# Changes to a minibinder against a TIGR01459 family HAD-type hydrolase

The target was a TIGR01459 family HAD-type hydrolase from Alphaproteobacteria.

Target sequence: MHELSSRYPVWFCDIWGVVHDGHTPNPATSDTLSRHRANGGIVILVTNSPRSNVGVEKQIAAIGVPRATHDAIVTSGDVTRTLIEEHGGGRIFHLGPERDHSIFEGLDVQRVPLDDAKAVLCTGLFNDRTETPDDYRELLASIKSRDLEMICANPDKIVRIGSRILFCAGALADAYQGSAARF

Starting binder sequence: MRVRKGEYTAEVYARDNFVLVEIRDSDGEPFIYVRLGLESMSRLHLILYPLVEMLKIPRDDAERLRRAVEDVWRDARRGRAGRRSRRRVVLRN

Computed backbone of the complex, before any changes:
């Protein structure tokens, strides 16, 4: 695998569980990615995080991931901001926790109540530690009755943290029926 | 990042529980390598979006690539190990 992939100058590499485990960088991965770049290659890191590439850069640096490992980071937050500008209609109902409000910074859109919305941005459950998609049946039905498009910022359905499973925005997008997620 | 104008060719296939996307430039030289685990297919949009922006390819080409990856992934999940399922998609810059 290494020998074949080294013939390709541009690599895309997932962050979580590959580059670090949430606490410690993977030294073998860091060495491989840094060597590729030293040989003239390009490494693009990808993650389903709703944070911006700037925010993820700070996060992985704090974990200890060397800056030499990558040329760029692409996050779901970055892609989602583009989708909001292209498809949001200027008025967005945010289905998700307040910690994700920064995704709207610098965008020419207004976060509004559902009754005023032209589209829905789903970044996750309001409290993913205590809730499941079933808790959202009534809200999702209300969104569907308004024929609103849902932009999904995290297509993952679950994330495992220790022995716990937390539901992500993708689980709500699935419950919203097939055409809900735009990516 | 320096990107040459021309037709890029994406080869998509499954191997060792991965879906692989290998992109070559118009001279046939290796350019981009993507490896997606079968459980990591939710990251496909994170690969496609920068490809569209970096290569300046039409949306229709990106959609054909997406479908090719999903088809190969679906075949791999059905236990078609040993069968050579390979898709080729032209990406016009």

All structures and binding effects described here were predicted by computation, not measured.

1. Carrying P30G and I32Y, the binder was predicted to attach far less firmly. Its loop residue P30 had rested against target R7 and Y8, and I32, on its third strand, against target V10 and F12. The variant could not be placed reliably on the target. Glycine may have loosened the loop, or tyrosine may have crowded a spot suited to isoleucine, but the effects could not be separated. The starting binder remained the working design.

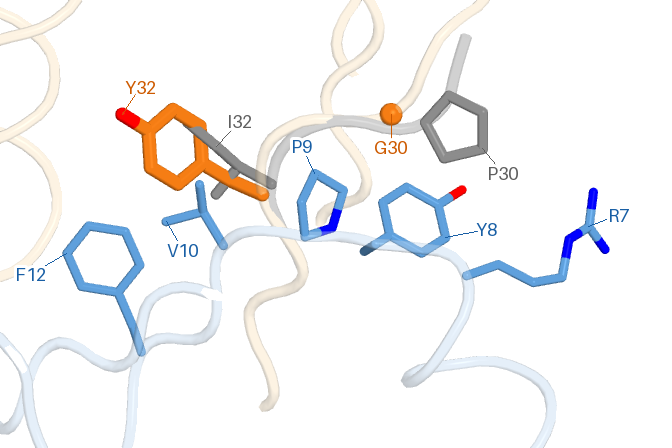
I32Y and P30G overlaid on the earlier design's pose near target R7, Y8, V10 and F12, with old side chains gray, new ones orange and target residues blue. Here and below, any dashes link polar atoms that lie close in one sampled model; a bond that most other predictions lack is treated as absent in the text.

2. Given R43N, the binder was expected to bind better. In its first helix, R43 had formed salt bridges with target D14 and D156. Asparagine gave these up, instead hydrogen-bonding to D14 and the backbone of target N48 and packing against target T47. Binder V52 and R66 also gained contacts with target F183. A short, neutral amide probably fitted this polar spot better than a long arginine, despite the attraction of opposite charges. R43N entered the working design.

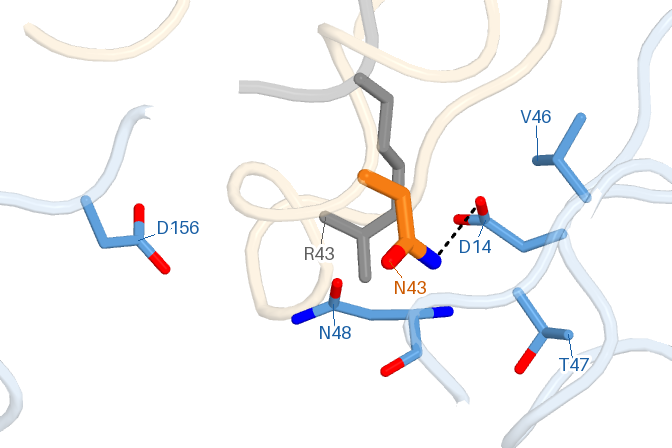
R43N with target D14, T47, N48 and D156.

3. The predicted outcome for R15E with L36I, compared with the working design, was a wash. On the binder's first strand, R15 had made no lasting target contact, and glutamate only brushed target H2. On the third strand, leucine and isoleucine alike just grazed target D14. Such marginal contact may explain why even a charge reversal passed without effect. Neither change was kept.

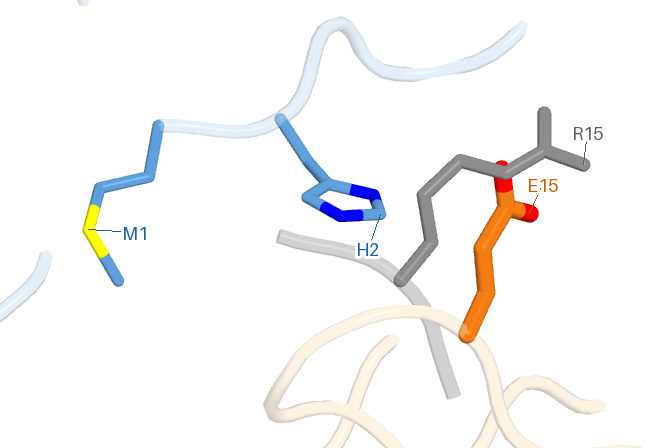
R15E near target M1 and H2.

4. What R35Q did, in the prediction, was leave binding about as it was. This third-strand residue made a backbone hydrogen bond with target F12, and glutamine preserved it while adding contact with target M1. Bonds between paired strands use main-chain atoms, so they can survive a new side chain. Other contacts came and went without net benefit, and R35 stayed.

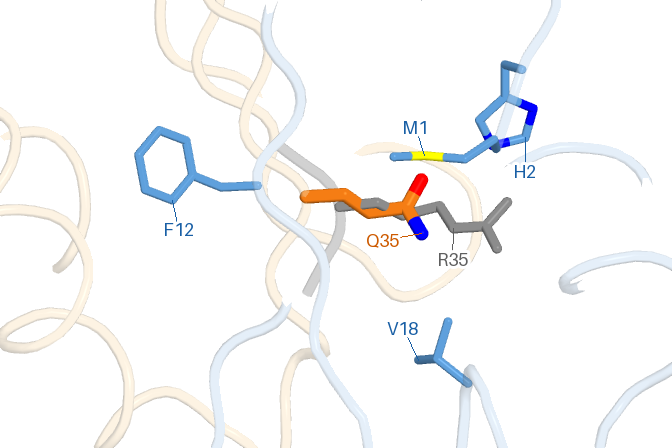
R35Q with target M1, H2, F12 and V18.

5. With Y33F and P50E, predicted binding went up. On the binder's third strand, phenylalanine kept tyrosine's backbone bonds to target V10 and F12 and its packing against target S5 and Y8, while trading target W11 for M1. In the first helix, P50 had touched target F12, and glutamate reached both F12 and V74. Binder N43, L46 and M54 gained packing too. Removing proline may have steadied the helix, since proline lacks the backbone NH used in helical hydrogen bonds, but neither change was tested alone. Both joined the working design.

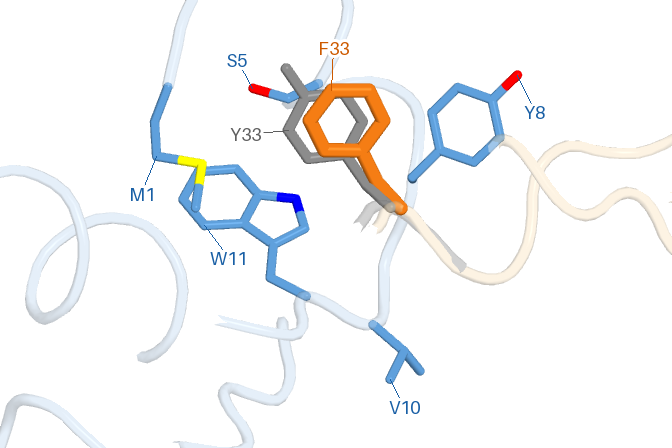
Y33F with target M1, S5, Y8, V10 and W11.

6. Against the target, the S40T form was predicted to perform worse than the working design. Binder S40, in a loop, had hydrogen-bonded to target D14. Threonine retained that bond and added packing against D14 and target W16, so more contact did not mean a better design. Its extra methyl group may have crowded the site, although the contacts did not establish a cause. Serine was retained.

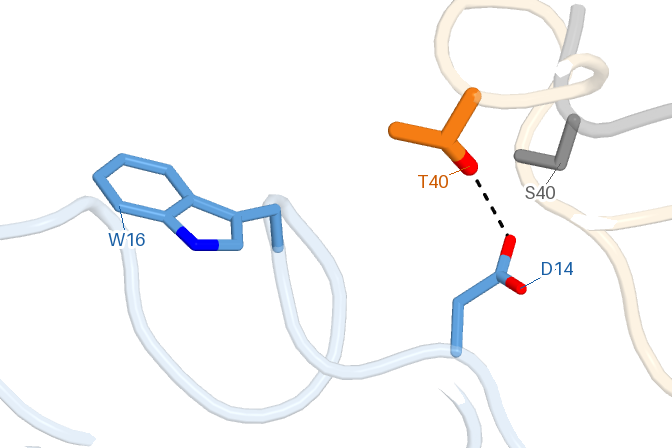
S40T beside target D14 and W16.

7. Carrying L36I alone, the binder was expected to attach about as firmly as before. Either side chain at this third-strand position made only glancing contact with target D14. Elsewhere, binder H45 gained a hydrogen bond to the backbone of target A153, while binder L46 lost contact with target V46 and binder Y49 with target T82. These shifts brought no net advantage, and L36 stayed.

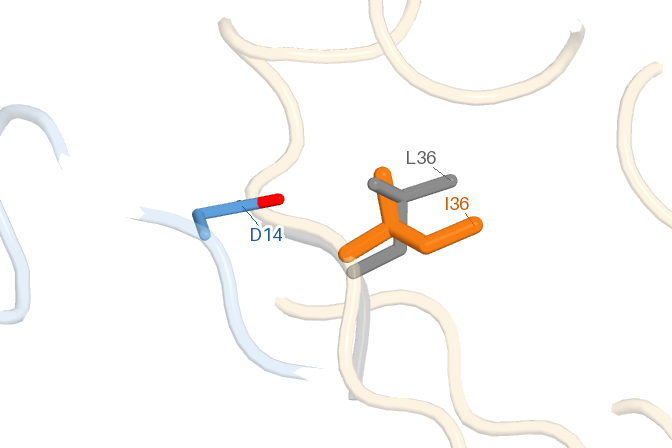
L36I near target D14.

8. Given L20F and L36I together, the binder was likely to bind no differently. Position 20, on its second strand, had no sustained target contact as leucine or phenylalanine, and I36 again only skimmed target D14. The larger ring apparently found nothing on the target to pack against. The working design was unchanged.

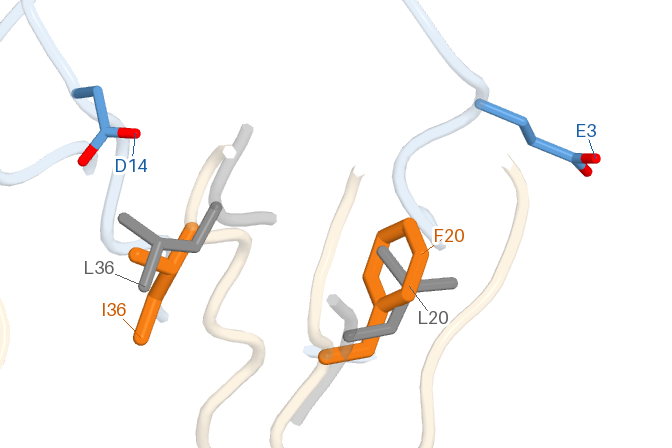
L36I and L20F, with target E3 and D14.

9. The predicted outcome for P30H with F33T was a large loss. Histidine in the binder's loop gave up proline's packing against target R7 and Y8 and scarcely reached target P9. Threonine on the third strand kept the backbone bonds to target V10 and F12, but touched W11 in place of M1, S5 and Y8. Binder E22 also lost its hydrogen bond and packing with target Y8. Strand pairing thus seemed insufficient once the contacts around Y8 were gone. Variant 1 had also replaced P30, which suggested that the proline mattered, though neither variant isolated it. Both changes were dropped.

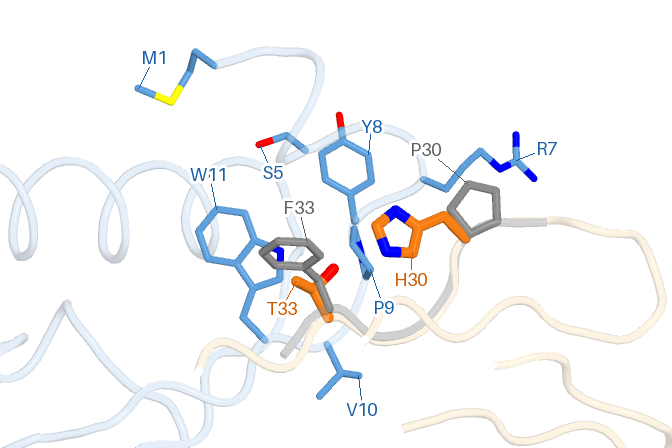
F33T and P30H with target M1, S5, R7, Y8, P9 and W11.

10. R77M essentially left predicted binding where it was. This position in the binder's second helix made no persistent target contact with either side chain, so exchanging a charged group for a nonpolar one probably had little to act on. R77 stayed.

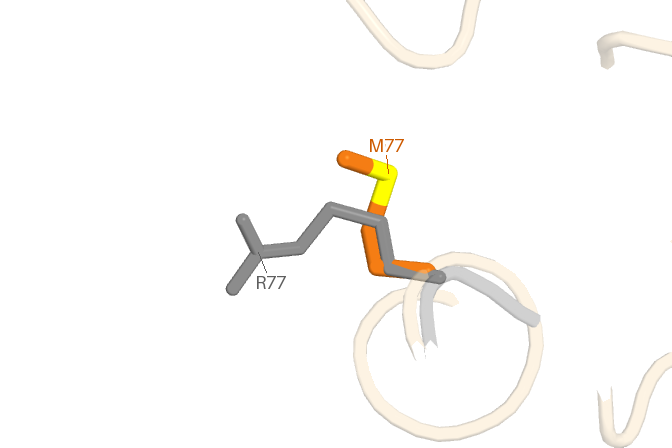
R77M, with no target residue close enough to be drawn.

11. With R15F, predicted binding stayed put. Arginine on the binder's first strand had only grazed target L4, and phenylalanine only grazed target H2. Positive, negative and aromatic side chains had now fared similarly here, consistent with a position on the fringe of the interface. The change was not kept.

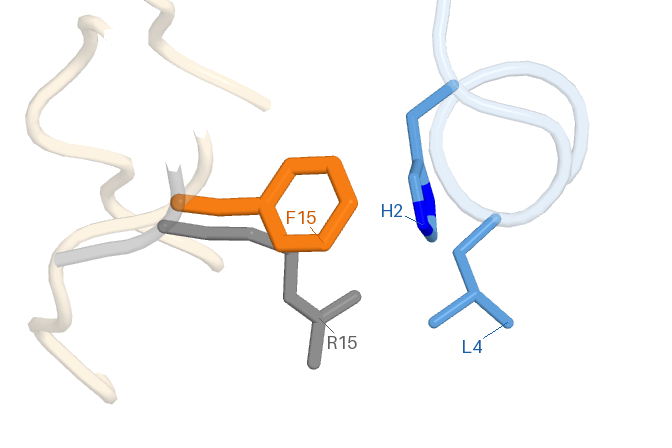
R15F near target H2 and L4.

12. The F33I form was predicted to perform on a par with the working design. Isoleucine preserved the third strand's backbone bonds to target V10 and F12 and the packing against target S5 and Y8, exchanging target M1 for W11. An aromatic ring therefore appeared dispensable. Unlike the threonine in variant 9, this larger, nonpolar side chain still reached Y8. F33 was retained.

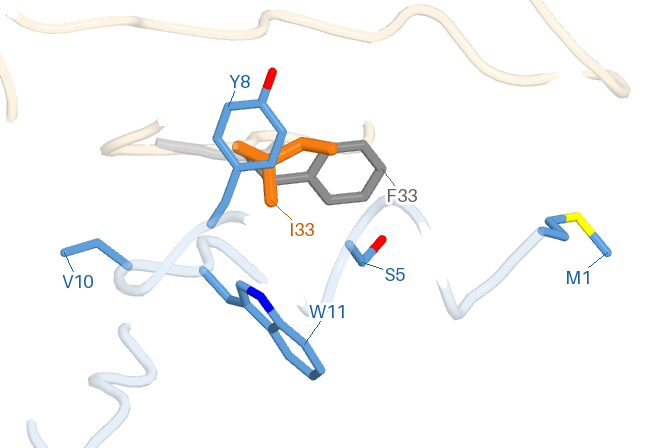
F33I with target M1, S5, Y8, V10 and W11.

13. Carrying I47E, the binder was predicted to attach less firmly. In its first helix, I47 had packed against target F12 and V46. Glutamate still touched both, but brought a negative charge close to target D14. Repulsion, along with the cost of shielding a carboxylate from water among nonpolar groups, probably explained the loss. Glutamate had been accommodated at binder position 50, where no such charge conflict appeared. I47 stayed.

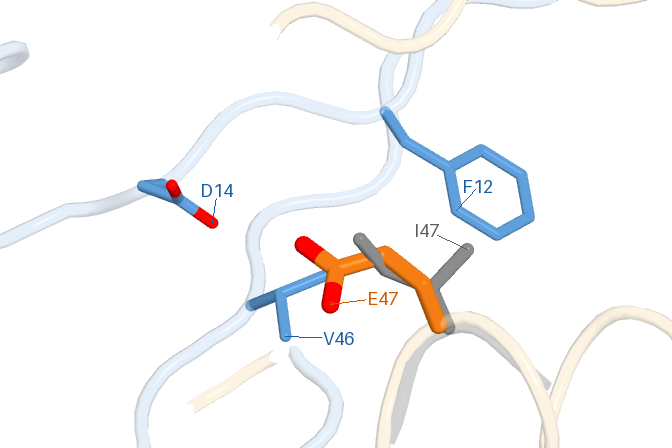
I47E with target F12, D14 and V46.

14. Given F31E, the binder was expected to bind much as before. Glutamate on the third strand kept the backbone bond to target V10 but lost phenylalanine's packing against it. Elsewhere, binder R24 and S42 gained contacts while binder M1 and Y49 lost some. The main chain seemed to matter more than the ring at this position. The change was not adopted.

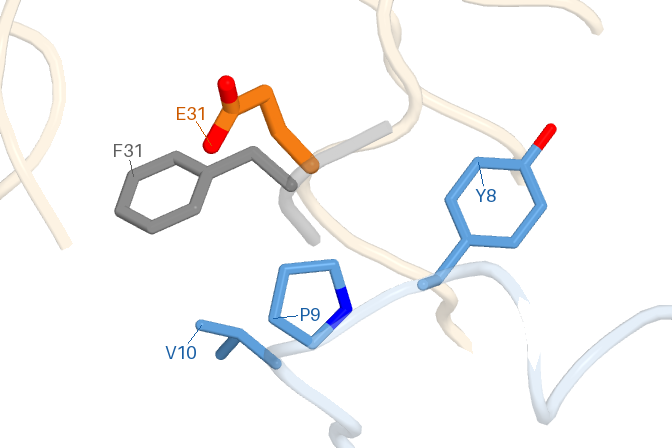
F31E with target Y8, P9 and V10.

15. For F33L with R35M, both on the binder's third strand, the predicted outcome was a wash. Leucine behaved like isoleucine, holding the backbone bonds and the packing against target S5 and Y8 while swapping target M1 for W11. R35 had only light contacts in this working design, whereas methionine packed against target W11 and C13 and made a backbone bond with target F12. Binder I47 lost contact with F12 and binder Y49 with target T82, perhaps offsetting those gains. Neither change was kept.

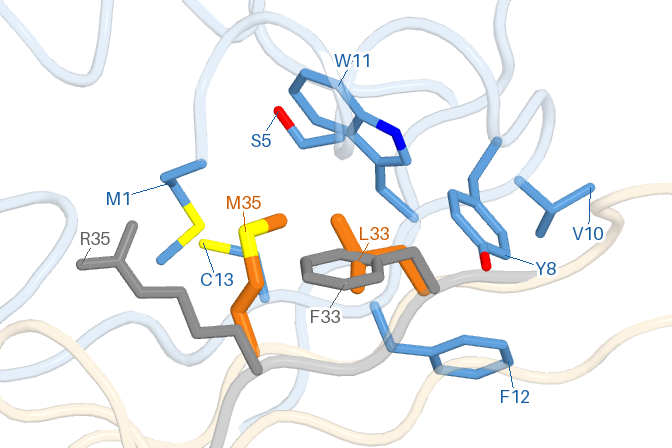
F33L and R35M with target S5, Y8, V10, W11, F12 and C13.

The best design overall came from variant 5 and carried Y33F, R43N and P50E. It was predicted to bind far better than the starting binder, with a confidently modelled interface.

Final binder sequence: MRVRKGEYTAEVYARDNFVLVEIRDSDGEPFIFVRLGLESMSNLHLILYELVEMLKIPRDDAERLRRAVEDVWRDARRGRAGRRSRRRVVLRN

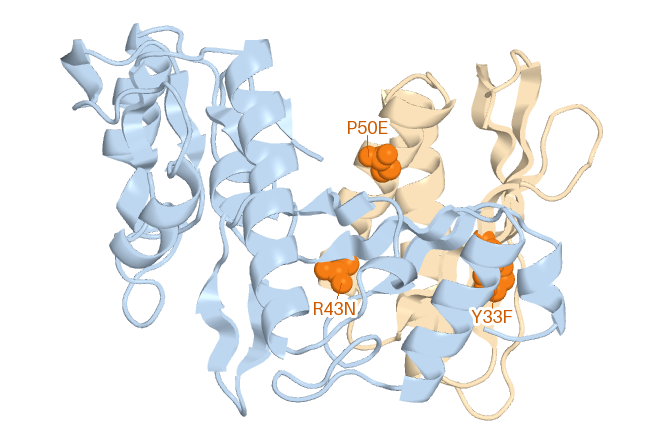
The final complex, with the target pale blue, the binder pale orange and the side chains that differ from the start as orange spheres.

The predictions favored a binder that paired its third strand with target V10 and F12, through the backbone of binder positions 31 and 33, and surrounded F12 with side chains. Binder I32, V34, I47, L51 and M54 supplied nonpolar packing there, with E50 alongside. Near target Y8, they favored keeping binder P30 and a sizeable hydrophobic residue at 33, where phenylalanine, isoleucine and leucine all served. Binder L46 against target V46 and V79, and binder H45, Y49 and V52 against target F183, extended the interface, although these positions were never varied.

Around target D14, the predictions favored small, neutral hydrogen-bonding side chains: serine at binder position 40 and asparagine at 43. They argued against threonine at 40, a negative charge at 47, and the paired changes that removed P30 while altering 32 or 33. Binder positions 15, 20, 35, 36 and 77, and the side chain at 31, tolerated the replacements tried but offered no predicted gain.